The target was acyl carrier protein.

Target sequence: MAATQEEIVAGLAEIVNEIAGIPVEDVQLDKSFTDDLDVDSLSMVEVVVAAEERFDVKIPDEDVKNLKTVGDAADYIQKHQG

Starting minibinder sequence: SRAERIAVEVLQEIKKVRDPEHRRLLRAIIRQVKRLFRRGKFTLRVARAARRFFEARGGPTLEALREILRFLRAANAQ

Co-folded model of the target and the binder:
């Protein structure tokens, strides 16, 4: 059931597209959610909730602060699935 | 905006409760808040009113969440 990095990034792209309207192709490993993709703070809450559900992972608020880029989030999810 | 900040703060407190029913209500509340934002109707007055339900119950209880959701749905129905 553990997702690969590619699957996690694809899933994050779908989530960010659905929630924030960001084109799937723009959601790349080195992109910052807030600075590069312009995901607002309300949408970030929703993105985290959706990611937790999709990947069956818990992302406490203190850890969210450290997940600046798509790559940071994908790495976290890959390490903490299950 | 200050209204957005109040909303985020309340939603983050609700998010800490991992119970499935809280999570279902959280998602519904987020959808209503976003709809009000898109319509230009999520004012500071609305945000403060929603927070008062949270405070009146002493935290993110199911009762508080249900009251918040009902309030936001009524605001969107206008």

All structures and binding outcomes here were predicted by a computer model, and none was measured.

## Candidate 1: E4N

E4N, in the binder's first helix, was predicted to be neutral. Asn4 kept the hydrogen bond to target Ser41 and removed a negative charge near target Asp40, so that repulsion apparently cost little. The starting design remained the template.

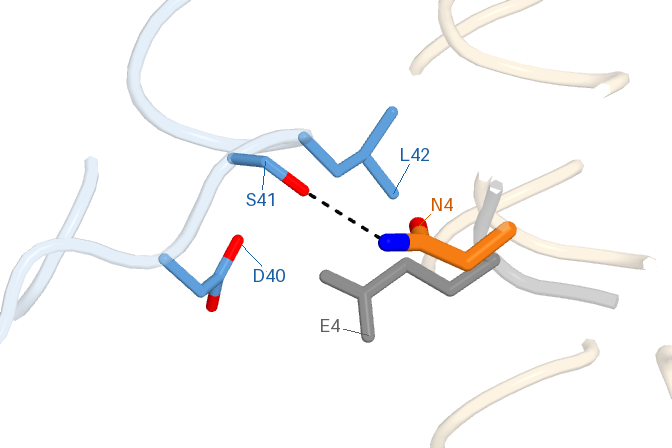
E4N beside target Asp40, Ser41 and Leu42, with the old side chain gray, the new one orange and target residues blue. In every panel, a dashed line is a polar contact in that particular model; the text follows the consensus of the predictions, so the two can differ.

## Candidate 2: R18P/R27L/K34R

R18P/R27L/K34R was expected to give a far weaker binder. In the template, loop residue Arg18 and second-helix residues Arg27 and Lys34 formed salt bridges with target Glu52, Glu53 and Glu46, respectively. The model could not place this candidate reliably, and no single substitution could be blamed.

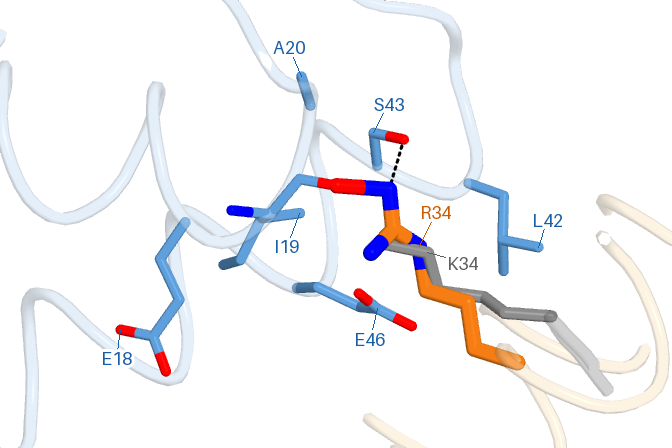
K34R near target Ile19, Leu42, Ser43 and Glu46.

## Candidate 3: K16N

The first-helix substitution K16N was predicted to be harmless. Lys16 had only grazed target Asp61, whereas Asn16 hydrogen-bonded to it. Neither this bond nor several new contacts elsewhere brought an advantage, and the template stayed.

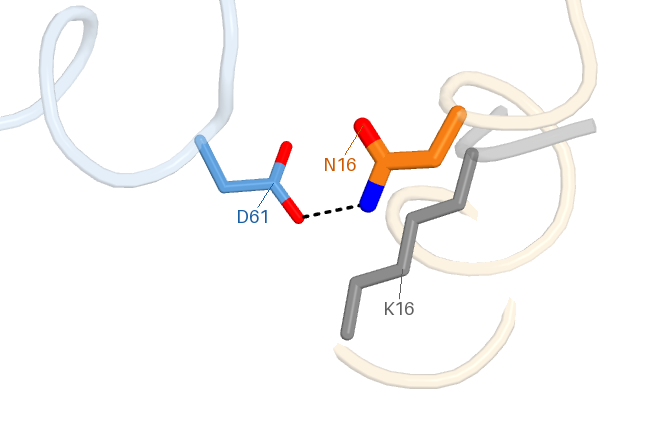
K16N beside target Asp61.

## Candidate 4: R18Y

R18Y, in the loop after the first helix, was predicted to be beneficial. Arginine's salt bridge with target Glu52 gave way to a hydrogen bond, and the tyrosine lay against target Glu52 and Lys58. Binder Lys15 also gained a salt bridge to that glutamate, so the ring probably added packing while the charge stayed paired. This candidate became the template.

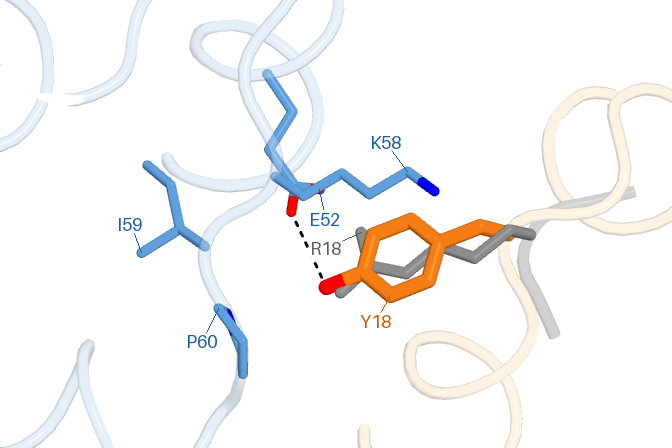
R18Y with target Glu52, Lys58, Ile59 and Pro60.

## Candidate 5: D19E/R27L/R70D

D19E/R27L/R70D left the design about as likely to bind, by the model, and was not kept. Binder positions 19, in a loop, and 70, in the fourth helix, made no lasting target contact before or after. Leu27 traded a salt bridge with target Glu53 for packing against target Val49, suggesting that this bridge was replaceable.

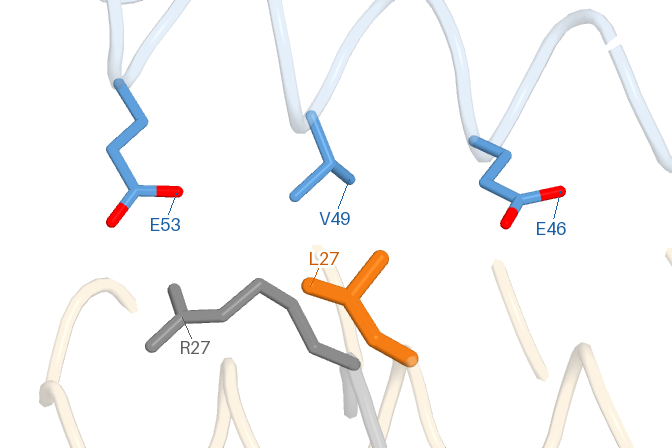
R27L near target Glu46, Val49 and Glu53.

## Candidate 6: K34H

In the second helix, K34H was predicted to be harmful. Lys34 had made three target contacts: a salt bridge with Glu46, a hydrogen bond to the Ile19 backbone and packing against Leu42. His34 touched and hydrogen-bonded to the glutamate alone, probably because histidine is shorter and mostly uncharged.

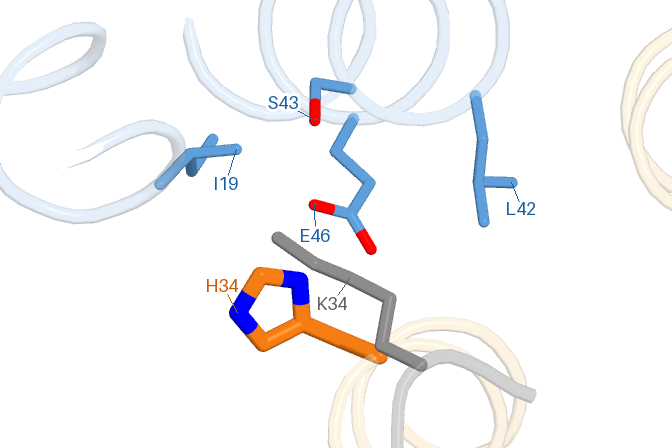
K34H among target Ile19, Leu42, Ser43 and Glu46.

## Candidate 7: F42L

The loop substitution F42L was expected to make a stronger binder and joined the template. Binder Phe42 had no persistent target contact, and its replacement only brushed the target's own Leu42. The benefit may have been indirect: binder Glu4 and Leu11 gained packing against target Leu42 and Val45, respectively, while binder Lys34 exchanged contact with target Leu42 for a hydrogen bond to target Ser43.

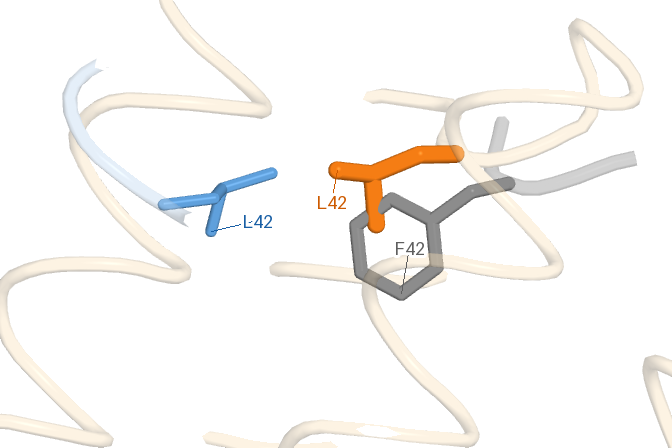
The binder's F42L beside the target's Leu42.

## Candidate 8: Q12M/K15M/R27M

With Q12M/K15M/R27M, the design was far less likely to bind, by the model. In the first helix, Met12 still touched target Asp61, and Met15 still touched target Val48 and Val49. Gone were Lys15's salt bridges to target Glu52 and Asp61 and its hydrogen bond to the target's Ile59 backbone. Met27 made the same trade as the tolerated Leu27, which pointed toward K15M without isolating it.

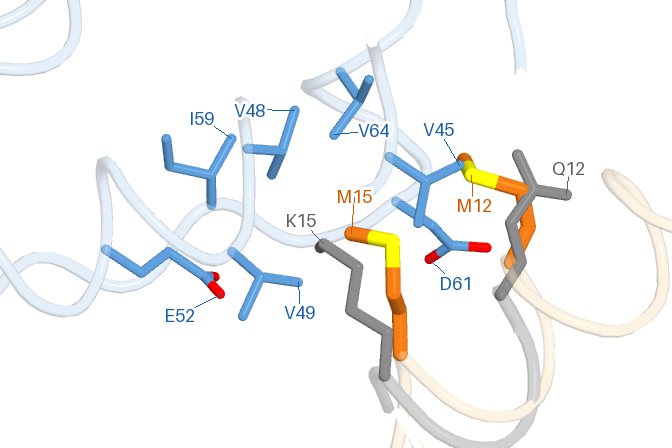
K15M and Q12M near target Val48, Val49, Glu52, Ile59 and Asp61.

## Candidate 9: Y18P

Y18P was predicted to be deleterious. Proline kept neither tyrosine's hydrogen bond to target Glu52 nor its packing against target Lys58, and binder Arg23 now sat near that lysine's like charge. Binder Glu4 also lost its contacts. Proline presumably lacked the reach and polar group that this loop position used.

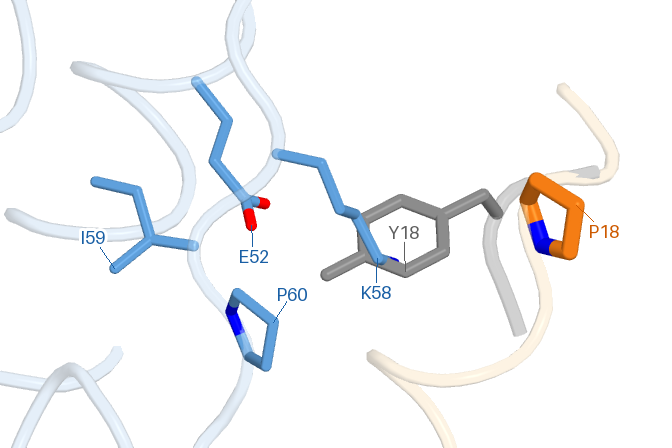
Y18P beside target Glu52 and Lys58.

## Candidate 10: K15Y

K15Y was expected to yield a much weaker binder. No reliable bound structure emerged, so tyrosine's contacts were unknown. This single substitution did isolate Lys15, whose hydrocarbon stem plausibly suited target Val48 and Val49 while its charged tip reached target Glu52 and Asp61.

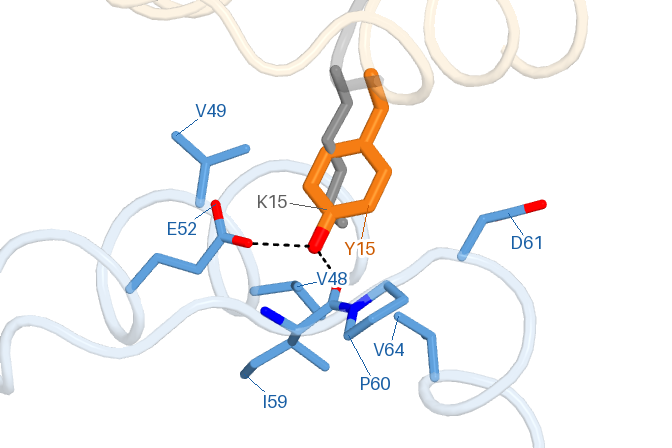
K15Y with target Val48, Val49, Glu52, Ile59 and Asp61.

## Candidate 11: K34I

By the model, K34I made binding less likely. Ile34 rested against target Leu42 and Glu46 but lost lysine's salt bridge to the latter and its hydrogen bonds to target Ile19 and Ser43. As with histidine, packing seemed a poor substitute for this polar network.

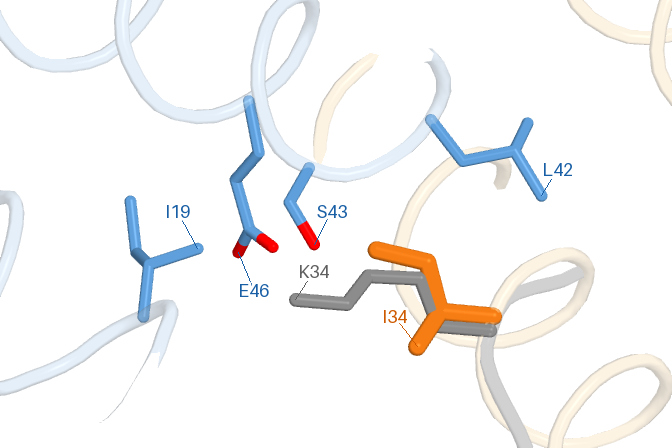
K34I among target Ile19, Leu42, Ser43 and Glu46.

## Candidate 12: A7M/V33A/F53I

A7M/V33A/F53I was predicted to be helpful and was carried into the template. In the first helix, Met7 packed against target Leu42, which alanine had hardly reached. In the second, Ala33 largely withdrew from that leucine, while binder Lys34 regained contact with it. Position 53, in the third helix, stayed off the interface. Repacking around the leucine may have helped, but no substitution was tested alone.

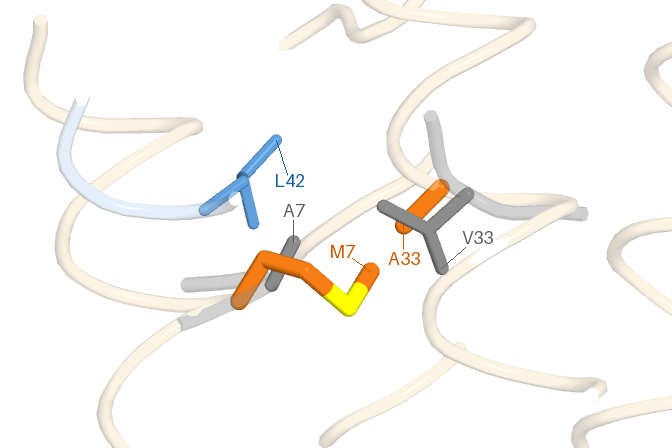
A7M and V33A around target Leu42.

## Candidate 13: L11F/K15R/K16E

The first-helix combination L11F/K15R/K16E was expected to be a weaker binder. Phe11 packed more fully than leucine against target Leu42 and Val45, and Glu16 hydrogen-bonded to the target's Asp61 backbone. Arg15 kept most of lysine's contacts but not the salt bridge to that aspartate, and binder Met7 lost target Leu42. Either loss could have contributed.

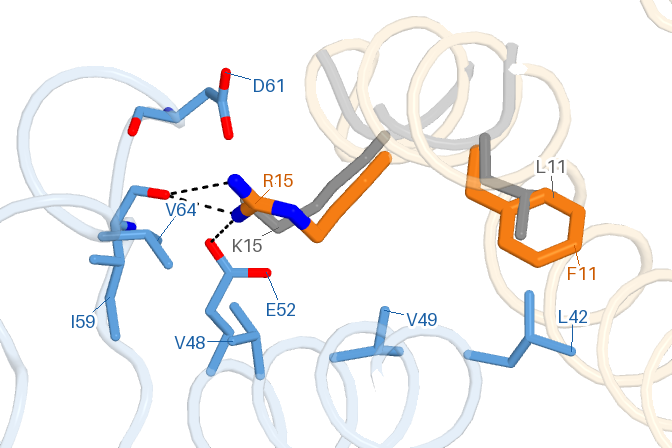
K15R and L11F near target Leu42, Val48, Val49, Glu52 and Asp61.

## Candidate 14: E4H/Q12R/K15F

E4H/Q12R/K15F was predicted to be strongly deleterious. His4 gained packing against target Ser41 and Leu42, and Arg12 formed a salt bridge with target Asp61. Phe15 packed broadly but made none of lysine's polar bonds. Binder Tyr18 also lost its hydrogen bond, and binder Met7 and Phe37 left target Leu42. The result fitted a need for Lys15, though the substitutions could not be separated.

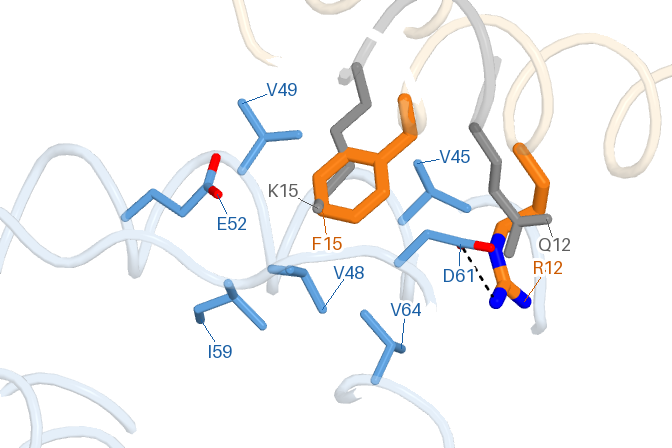
K15F and Q12R near target Val48, Val49, Glu52, Ile59, Asp61 and Val64.

## Candidate 15: R23Y

R23Y, in the second helix, was predicted to be harmful. Tyr23 lay against target Val49, Glu52 and Glu53, replacing arginine's salt bridge to Glu52 with a hydrogen bond. Binder Tyr18 lost its own bond to that glutamate, so the missing charge and competition between the tyrosines were both possible causes.

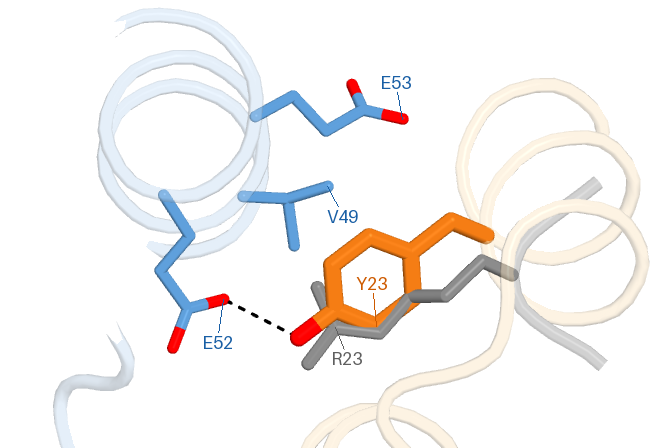
R23Y beside target Val49, Glu52 and Glu53.

## Candidate 16: E4R/R23Y/R27V

The E4R/R23Y/R27V candidate was less likely to bind, by the model. Tyr23 behaved as before, and binder Tyr18 again lost its hydrogen bond. Val27 gave up the bridge to target Glu53 and made only glancing contacts. Arg4's contacts with target Ser41 and Leu42, and a new bridge from binder Arg31 to target Glu46, apparently did not compensate.

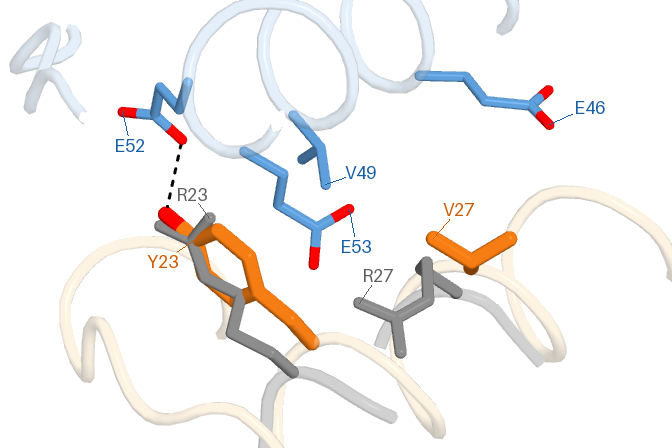
R23Y and R27V near target Glu46, Val49, Glu52 and Glu53.

## Candidate 17: M7W

M7W was expected to produce a far weaker binder. Unlike methionine, tryptophan found no stable contact with target Leu42, and binder Phe37 lost that leucine too. The rigid ring may have been too bulky for a site that accommodated alanine and flexible methionine.

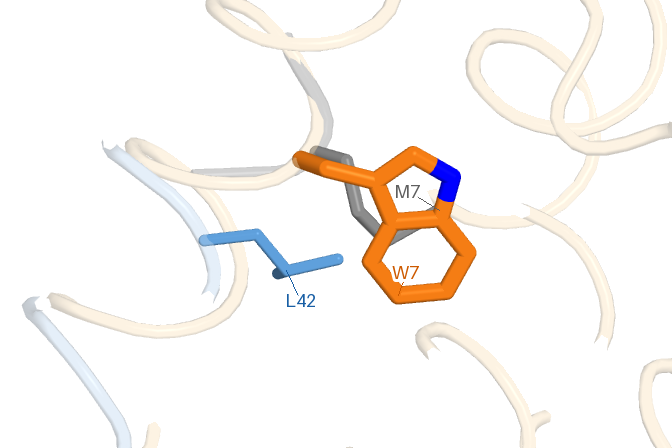
M7W beside target Leu42.

## Candidate 18: I30V

The second-helix substitution I30V was predicted to be deleterious. Both side chains packed against target Glu46, and binder Arg27 gained contact with target Val49, so the contacts did not explain the result.

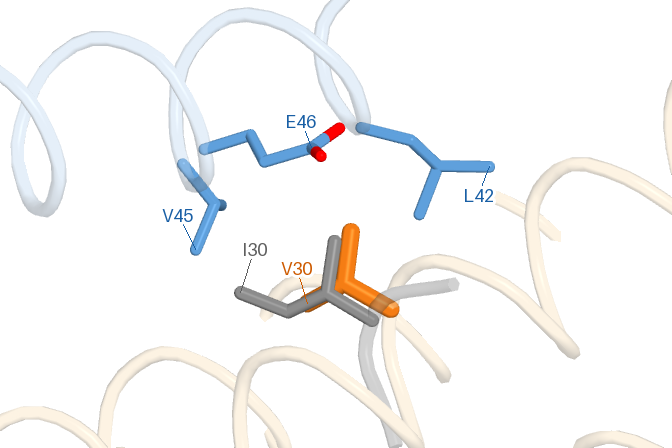
I30V near target Leu42, Val45 and Glu46.

## What the predictions favored

The best design was candidate 12, which carried A7M/R18Y/V33A/F42L/F53I and was expected to be a far stronger binder than the start.

Final sequence: SRAERIMVEVLQEIKKVYDPEHRRLLRAIIRQAKRLFRRGKLTLRVARAARRIFEARGGPTLEALREILRFLRAANAQ

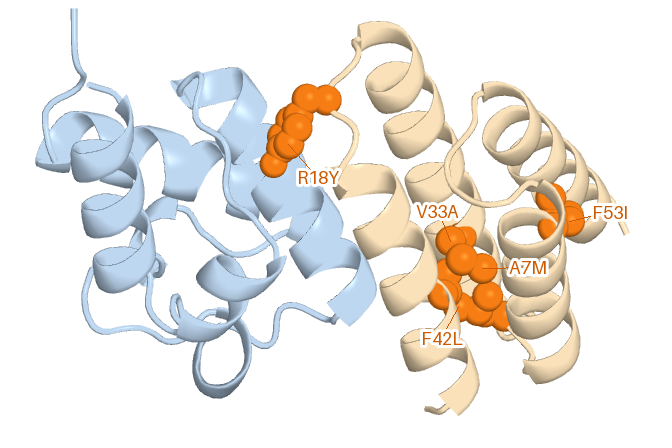
The final complex, with the target pale blue, the binder pale orange and side chains that differ from the start as orange spheres.

The predictions favored long, positively charged side chains facing the target's acidic residues. Binder Lys15 crossed target Val48 and Val49 to reach Glu52, Asp61 and the Ile59 backbone, while binder Lys34 linked target Glu46, Ser43 and the Ile19 backbone. Around target Glu52, the preferred binder pair was a charged Arg23 and an aromatic, hydrogen-bonding Tyr18.

Around target Leu42, the favored design placed hydrophobic Met7, Val8 and Phe37, with leucine preferred to phenylalanine at binder position 42. Isoleucine was preferred to valine at position 30. Binder positions 4, 16 and 27 tolerated some change. The predictions argued against tryptophan at 7, proline at 18 and trading the charges at 15, 23 or 34 for packing alone or for an uncharged hydrogen bond.